# Substitutions in a nanobody designed against HigA

The target was a bacterial addiction module antidote protein of the HigA family.

Target sequence: MKNPPHPGEVIRTLCLEPLGLTVTDAARGLGVAEEILAGLIDGHDRISPEMAIRLSKGFGGSAESWLRQQMQYDLAQIADQADEIDVKRLGSA

Starting nanobody, numbered sequentially along the chain: EVQLVESGGGLVKPGGSLRLSCAASGFISDDAHMFWFRQAPGKEREFVSAIYGGGLIRYADSVKGRFTISRDNAKNSLYLQMNSLRAEDTAVYYCVTWVELNFLLLVYWGQGTLVTVSS

Computed backbone of the complex, before any changes:
């Protein structure tokens, strides 16, 4: 079973720490306010499309890959509630 | 599914050397990013070294010059040669990969291997 980490944990652990960057340094390099980056790293905020482009330019990977990291996390947070979501079959083959 | 298994840890005296290995049980592409992290008792997990898919290599300042990271893509393996070991290097060492699998970016952590540096 996988618990994908929040994208902010990936940024902190796999991007900032290996490169020796503080949150302040990274925010400056990404062109964002420090509190915006800190909110993402702390797990309070989601990656926006603009932020995905900035992360791609700053740390590599595609913007799509960054947004998919966010999607993986979001789906994982609701996965244990899936059986509680009551939806009748409305169609399909 | 990728599983990472570290080996090569053990007890060693200060100044000694160890070579850690990490074998992946699933397929990892050559462009995967691979890392060593460590966690000493009572401390937060910290970065040790990285080798990125493009070949860029990074080291934490505390290990630079003493540790050497390498990978063997044919064997699906990551290595850490640790020389001139110090008591401060005592920790559980984790192999980590950040990889695309089935069109998803995934992070895998191994279970860790214990390195103890003691007189």
């Amino acid at each position: 079973m996988k618990n994908p980490p929040h994208p902010g944990e990936v940024i902190r652990t796999l991007c900032l720490e290996p490169l020796g960057l503080t949150v302040t340094d990274a925010a400056r390099g990404l062109g964002v306010a420090e509190e915006i980056l800190a909110g993402l790293i702390d797990g309070h905020d989601r990656i926006s499309p603009e932020m995905a482009i900035r992360l791609s330019k700053g740390f590599g990977g595609s913007a799509e890959s960054w947004l998919r990291q966010q999607m993986q996390y979001d789906l994982a947070q609701i996965a244990d509630q899936a059986d509680e979501i009551d939806v009748k079959r409305l169609g399909s083959a | 599914e990728v599983q990472l298994v570290e080996s090569g840890g053990g007890l060693v005296k200060p100044g000694g050397s160890l070579r850690l290995s990490c074998a992946a049980s699933g397929f990892i592409s050559d462009d995967a990013h691979m890392f060593w992290f460590r966690q000493a008792p009572g401390k937060e997990r910290e970065f040790v070294s990285a080798i990125y898919g493009g070949g860029l290599i990074r080291y934490a300042d505390s290990v630079k010059g003493r540790f050497t990271i390498s990978r063997d893509n044919a064997k699906n393996s990551l290595y850490l040669q640790m020389n001139s070991l110090r008591a401060e290097d005592t920790a559980v060492y984790y192999c980590v990969t950040w990889v695309e699998l089935n069109f998803l970016l995934l992070v895998y952590w191994g279970q860790g291997t214990l390195v103890t540096v003691s007189s």

Every structure and binding outcome described here was computed, and none was measured experimentally.

## Trial 1: F103Q/L106Q

The CDR3 substitutions F103Q/L106Q left predicted affinity about the same, so the starting nanobody remained the parent sequence. Q103 kept the backbone hydrogen bond that F103 had made to target R68 and added further hydrogen bonding and packing there. Neither leucine nor glutamine at 106 made steady target contact. Binder Y52 also came to rest against target L19, but the added contacts brought no net advantage.

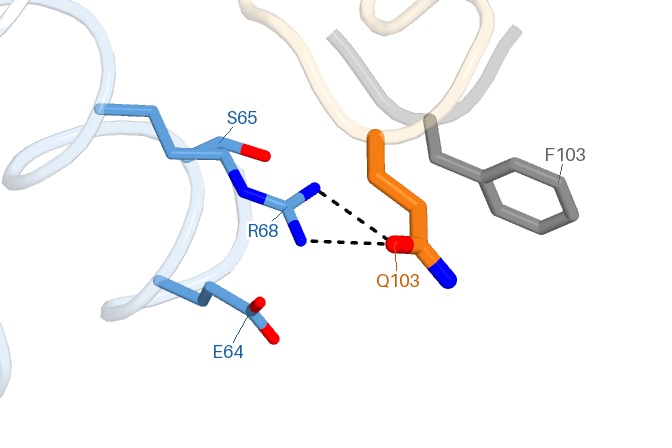
F103Q near target E64, S65 and R68, with the old binder laid onto the new pose (old side chain gray, new side chain orange, target residues blue). These views use one predicted model apiece and draw its polar contacts as dashes; the discussion ignores those that don't recur across predictions.

## Trial 2: W98Y

W98Y, in CDR3, ranked far worse than the parent sequence and was discarded. The tryptophan had lain against a hydrophobic patch formed by target V10, L14, C15 and W66. The variant could not be placed reliably, so its contacts were unknown. One possible explanation is that tyrosine pointed a hydroxyl into nonpolar surroundings.

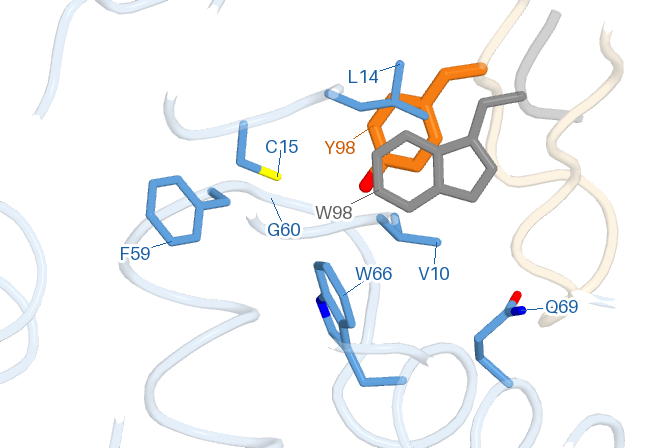
W98Y with target V10, L14, C15, F59 and W66.

## Trial 3: F35W/N102H

Predicted affinity fell with F35W/N102H, and neither substitution was kept. In the parent sequence, F35 of CDR1 sat against target L14 and P18, while N102 of CDR3 only grazed target R68. The larger indole may have crowded the target, but the variant's binding geometry was uncertain and either change could have been responsible.

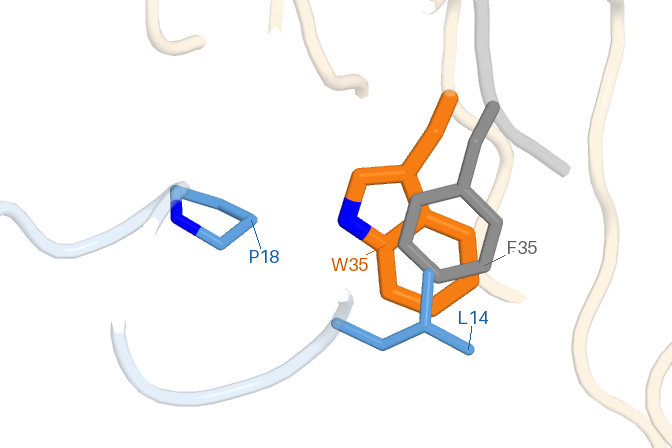
F35W beside target L14 and P18.

## Trial 4: Y52Q/Y108H

Y52Q/Y108H ranked about level with the parent sequence, which stayed in place. In CDR2, Y52 had brushed target L14 and P18, and Q52 made similarly faint contact with target L19. CDR3 position 108 had no steady partner before or after. Binder E100 and F103 gained packing against target S62 and R68, respectively, without an overall benefit. Neither tyrosine appeared essential.

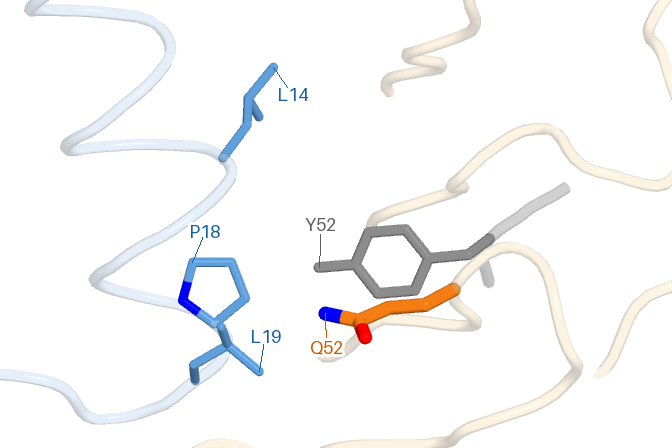
Y52Q near target L14, P18 and L19.

## Trial 5: L104Y

L104Y, in CDR3, was predicted to strengthen binding, and the variant became the parent sequence. Leucine had rested against target R68 and Q72; tyrosine preserved those contacts and added a hydrogen bond to R68. A side chain able both to pack and to hydrogen-bond plausibly suited this polar stretch of helix better than a hydrocarbon. New contacts from binder F103 to target R68 and from binder L106 to target M1 may also have contributed.

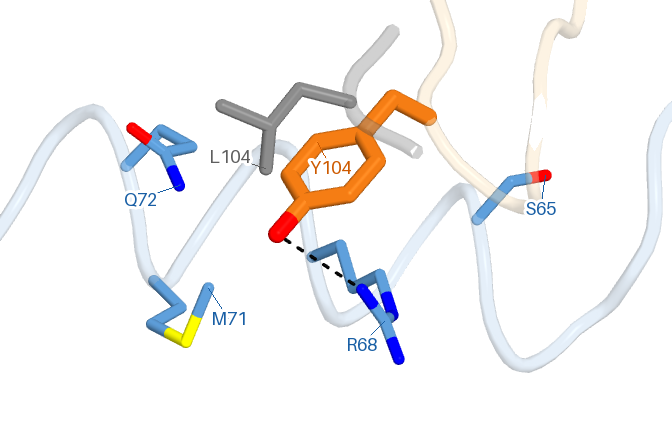
L104Y with target S65, R68, M71 and Q72.

## Trial 6: E100D/L101G

The CDR3 pair E100D/L101G ranked worse than the new parent sequence and was dropped. E100 had hydrogen-bonded to the backbone and side chain of target S62 and to target S65, against which it also packed. The shorter aspartate lost the S62 side-chain bond and the S65 packing. Position 101 had no steady contact in either form. Reduced reach could explain the result, as could extra loop flexibility from glycine.

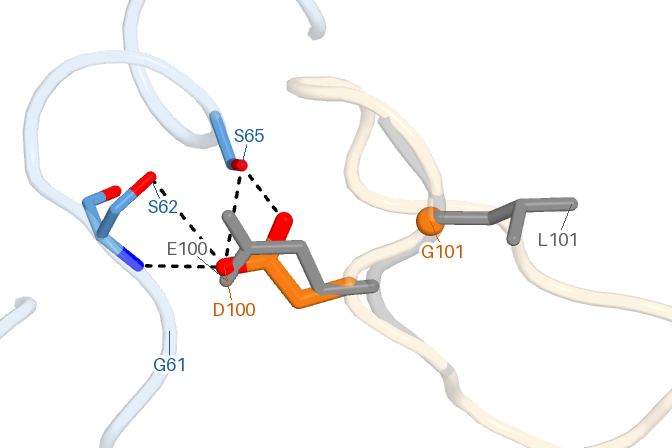
E100D/L101G near target G61, S62 and S65.

## Trial 7: Y52F/Y104T

With Y52F/Y104T, predicted affinity rose, and both substitutions entered the parent sequence. Y52 had leaned on target L19, whereas F52 engaged both P18 and L19, suggesting that a ring without a hydroxyl suited this nonpolar spot. Binder H33 also gained a hydrogen bond to the backbone of target F59.

T104, however, gave up tyrosine's hydrogen bond to target R68 and only skimmed target S65, R68 and Q72. Binder L106 lost its packing against target M1. The gain belonged to the pair and did not establish that threonine itself was preferable to tyrosine.

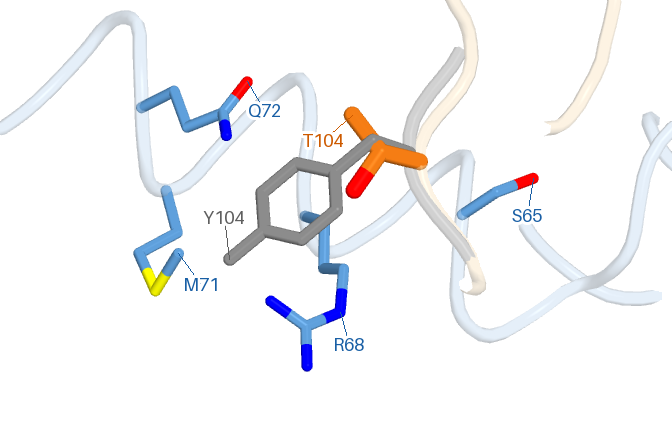
Y104T with target S65, R68, M71 and Q72.

## Trial 8: H33W

H33W, in CDR1, made no appreciable difference to the ranking and was not carried forward. Histidine's hydrogen bond to the backbone of target F59 was replaced by tryptophan packing against target C15 and F59. The polar and nonpolar interactions may have been of similar value.

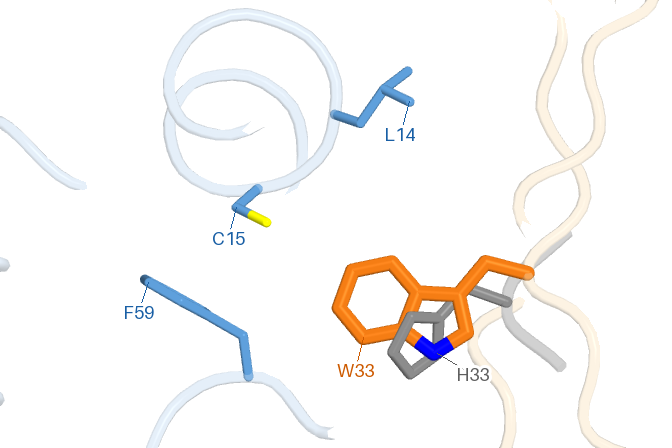
H33W beside target L14, C15 and F59.

## Trial 9: R58F/L106W

R58F/L106W was expected to hurt binding, so the parent sequence was retained. R58, in CDR2, had lain along target L19 and hydrogen-bonded to its backbone. Phenylalanine kept the packing, but its ring had no donor for that bond. W106 made fuller contact with target M1 than leucine had, while binder H33 lost its bond to target F59 and binder F52 lost contact with target L19. These losses probably outweighed the added packing.

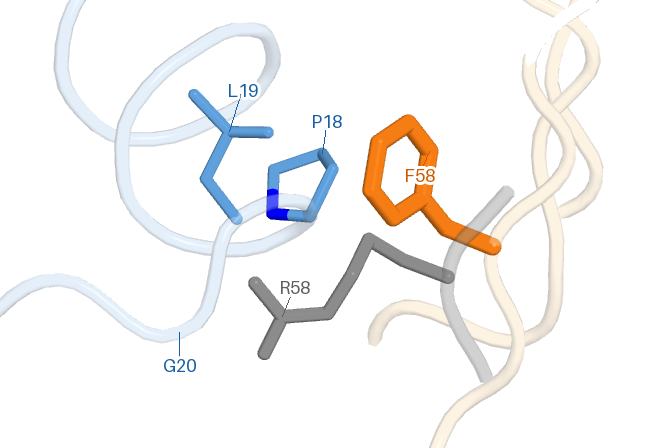
R58F near target P18, L19 and G20.

## Trial 10: E100L/F103M

Predicted affinity fell sharply with E100L/F103M, and the pair was rejected. In the parent sequence, E100 bonded to target S62 and S65, while F103 touched target E64 and made a backbone hydrogen bond to target R68. No dependable arrangement emerged for the variant. Leucine's side chain cannot hydrogen-bond to the serines, making E100L the likelier cause, although it was not tested alone.

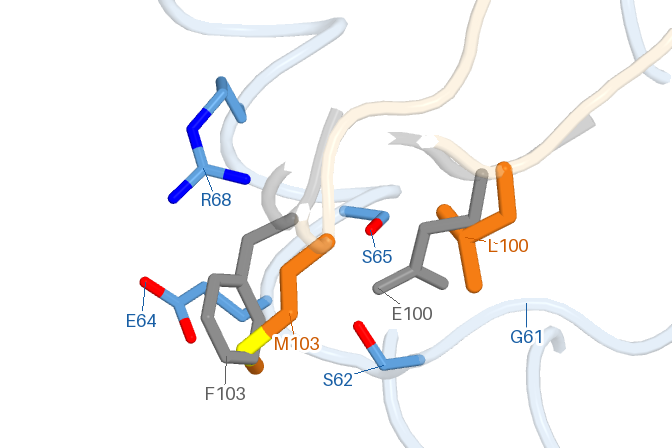
E100L/F103M with target G61, S62, E64, S65 and R68.

## Trial 11: A50M/R58Q

The CDR2 substitutions A50M/R58Q ranked far worse and were set aside. Alanine had scarcely reached target P18, whereas methionine pressed against both P18 and L19. Yet Q58 lacked arginine's bond to the target L19 backbone and made only glancing contacts, and binder F52 lost its packing against target P18. Methionine may have displaced its neighbors, or glutamine may have been too short to replace arginine.

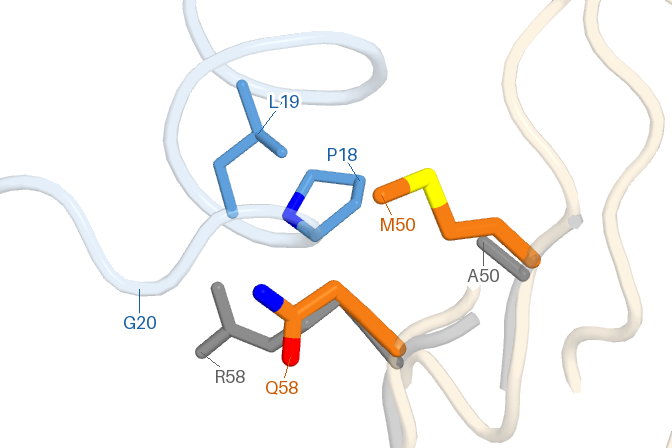
A50M/R58Q beside target P18, L19 and G20.

## Trial 12: E100N

On its own, E100N was predicted to weaken binding, and glutamate was kept. Asparagine lay against target G61 but made none of the former hydrogen bonds to target S62 and S65. Binder W98 also lost contact with target V10 and L14. This suggested that glutamate's reach and carboxylate both secured the serines and helped position the surrounding CDR3.

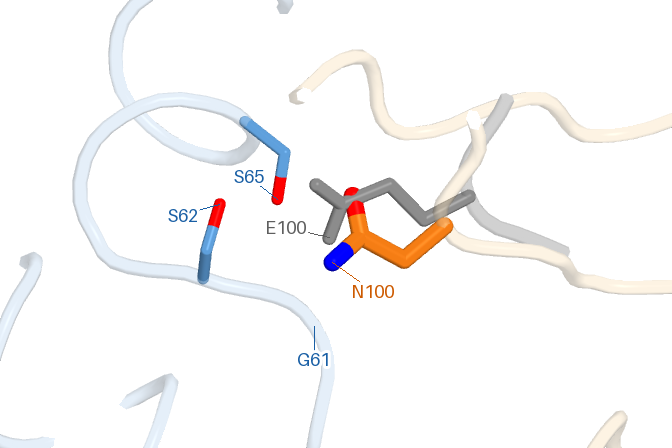
E100N near target G61, S62 and S65.

## Trial 13: F52L/R58K

A large drop in predicted affinity followed F52L/R58K, leaving the parent sequence unchanged. F52 had covered target P18 and L19, with R58 bonded to the L19 backbone. The modelled complex of the variant was too uncertain to show what replaced these contacts. Preserving hydrophobicity at 52 and positive charge at 58 was apparently insufficient, so side-chain shape probably mattered at one or both.

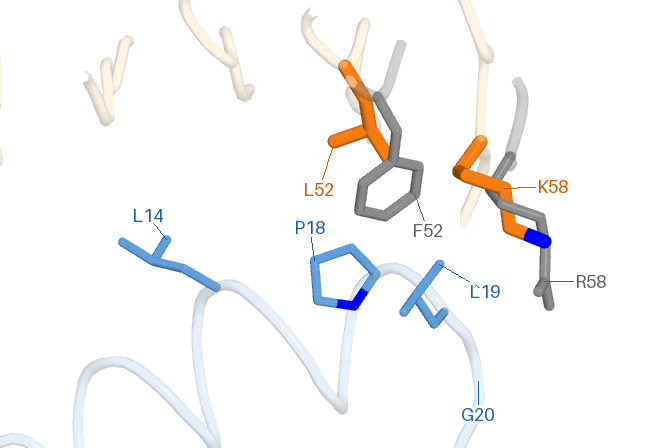
F52L/R58K with target L14, P18, L19 and G20.

## Trial 14: R58Y/F103G

R58Y/F103G ranked worse and was not adopted. Tyrosine still touched target L19 but did not bond to its backbone. G103 lost phenylalanine's contact with target E64, although it made backbone hydrogen bonds to target S65 as well as R68. Binder H33 and E100 lost their bonds to the backbones of target F59 and S62, respectively. Both the missing arginine and a looser CDR3 were plausible causes.

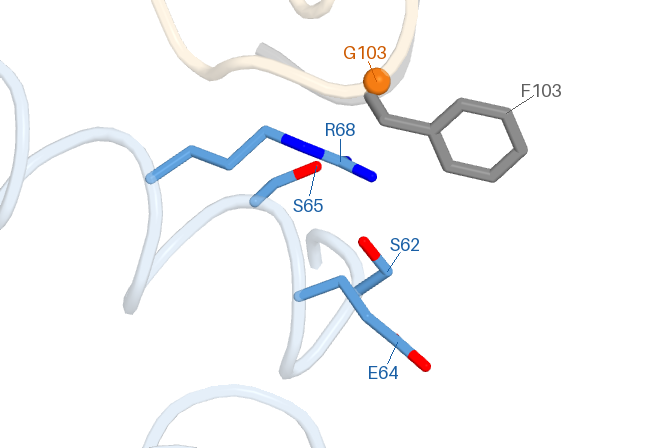
F103G near target S62, E64, S65 and R68.

## Trial 15: H33M/T104Y

Together, H33M/T104Y were expected to hurt binding, and neither was retained. M33 made only marginal contact with target F59, without histidine's hydrogen bond. Y104 restored the bond to target R68 and the packing against R68 and Q72, and framework R45 of the binder gained a salt bridge to target E9.

Because tyrosine had outranked leucine at 104 in trial 5, methionine was a reasonable suspect: it offered neither the bond of H33 nor the packing of W33. The contacts alone did not settle the matter.

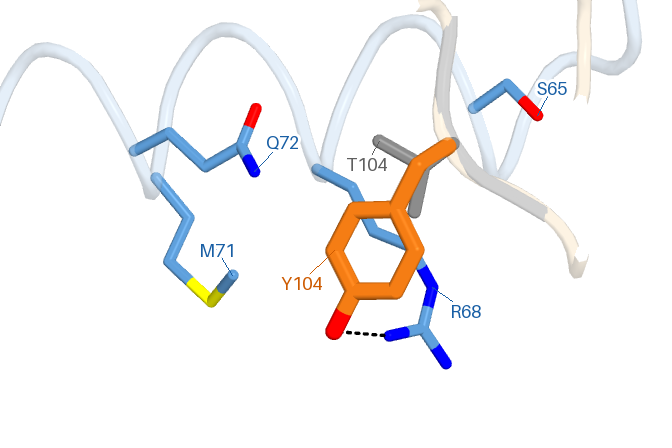
T104Y with target S65, R68, M71 and Q72.

## Trial 16: R58W

The single substitution R58W was predicted to weaken binding greatly and was discarded. Arginine had supplied packing and hydrogen bonding at target L19, but the tryptophan variant had no trustworthy placement for comparison. A rigid, bulky indole probably could not imitate arginine's flexible reach to the target backbone.

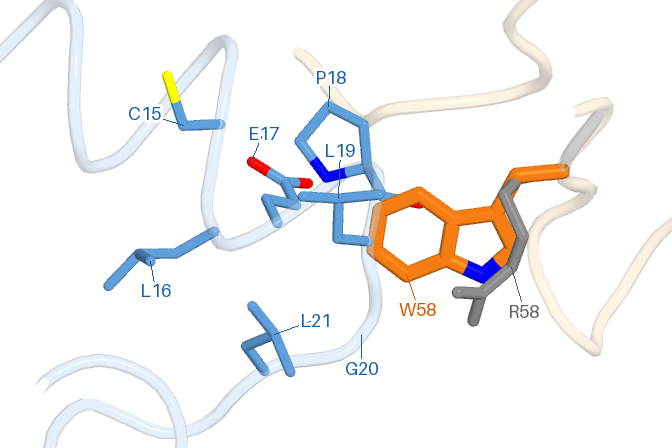
R58W, with the variant laid onto the earlier design's pose, near target E17, P18, L19 and G20.

## Trial 17: E100R/L106I

E100R/L106I ranked far worse, and the parent sequence stood. L106 had only grazed target M1, whereas E100 had hydrogen-bonded to target S62 and S65. The variant's contacts could not be assigned with confidence. Replacing a negatively charged acceptor with a larger, positively charged donor seemed the more likely cause than exchanging leucine for its isomer.

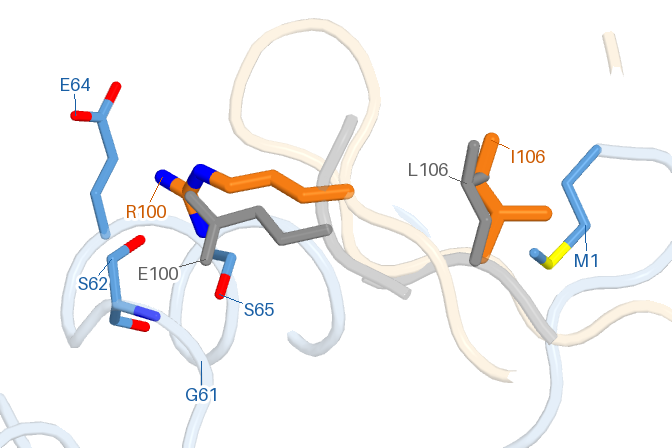
E100R/L106I, with the variant laid onto the earlier design's pose, near target M1, G61, S62, E64 and S65.

## Trial 18: W98L/V99Q

Predicted affinity rose greatly with the CDR3 pair W98L/V99Q, and both were carried forward. Of tryptophan's contacts with target V10, L14, C15 and W66, leucine kept only L14. Neither valine nor glutamine at 99 touched the target steadily, and binder H33 lost its bond to target F59.

The contacts therefore did not explain the gain. A smaller side chain without the hydroxyl of Y98 may have let the loop settle more comfortably, or Q99 may have favored a useful loop shape.

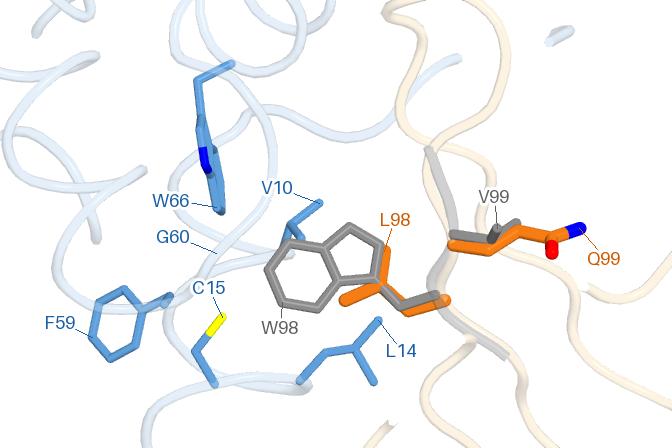
W98L/V99Q with target V10, L14, C15, F59 and W66.

## Y52F/W98L/V99Q/L104T

The best design overall came from trial 18 and differed from the start by Y52F/W98L/V99Q/L104T. It ranked far better than the starting nanobody, and its interface was predicted with confidence.

Final sequence: EVQLVESGGGLVKPGGSLRLSCAASGFISDDAHMFWFRQAPGKEREFVSAIFGGGLIRYADSVKGRFTISRDNAKNSLYLQMNSLRAEDTAVYYCVTLQELNFTLLVYWGQGTLVTVSS

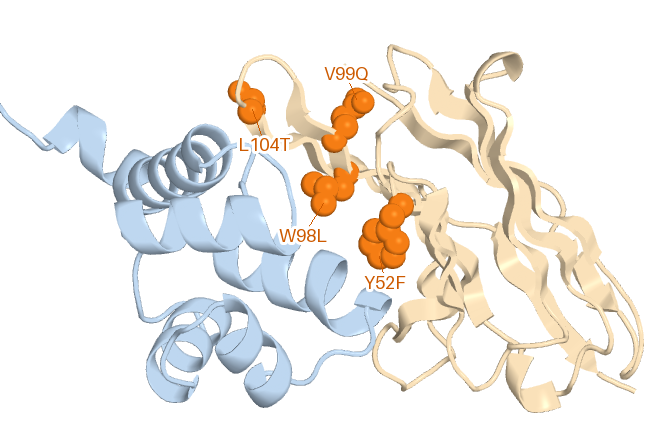
The whole final complex, with the target pale blue, the binder pale orange and the side chains that differ from the start as orange spheres.

## What the predictions favored

Along target T13 to L19, the predictions favored mostly aromatic and aliphatic side chains. Binder F35, F37, L98 and V107 gathered around target L14, while binder F37 and W109 met target T13. Binder F47 covered target E17 and P18 and made a backbone hydrogen bond to E17, and binder F52 covered target P18 and L19. Of these binder positions, only 35, 52 and 98 were varied.

Two polar residues stood out: binder R58, reaching the backbone of target L19, and binder E100, bonding to target S62 and S65. Every variant that replaced either ranked worse, including those with no other change. Binder F103, T104 and L105 completed the interface along target S62 to Q69, with glutamine tolerated at 103 and hydroxyl-bearing residues present at 104 in each improved design.

The predictions argued against tyrosine at 98 and, less conclusively because other substitutions accompanied them, against extra bulk at 35 or 50. Added contacts alone were a poor guide. The favored binder kept arginine at 58 and glutamate at 100, placed a nonpolar ring at 52, and paired leucine at 98 with glutamine at 99.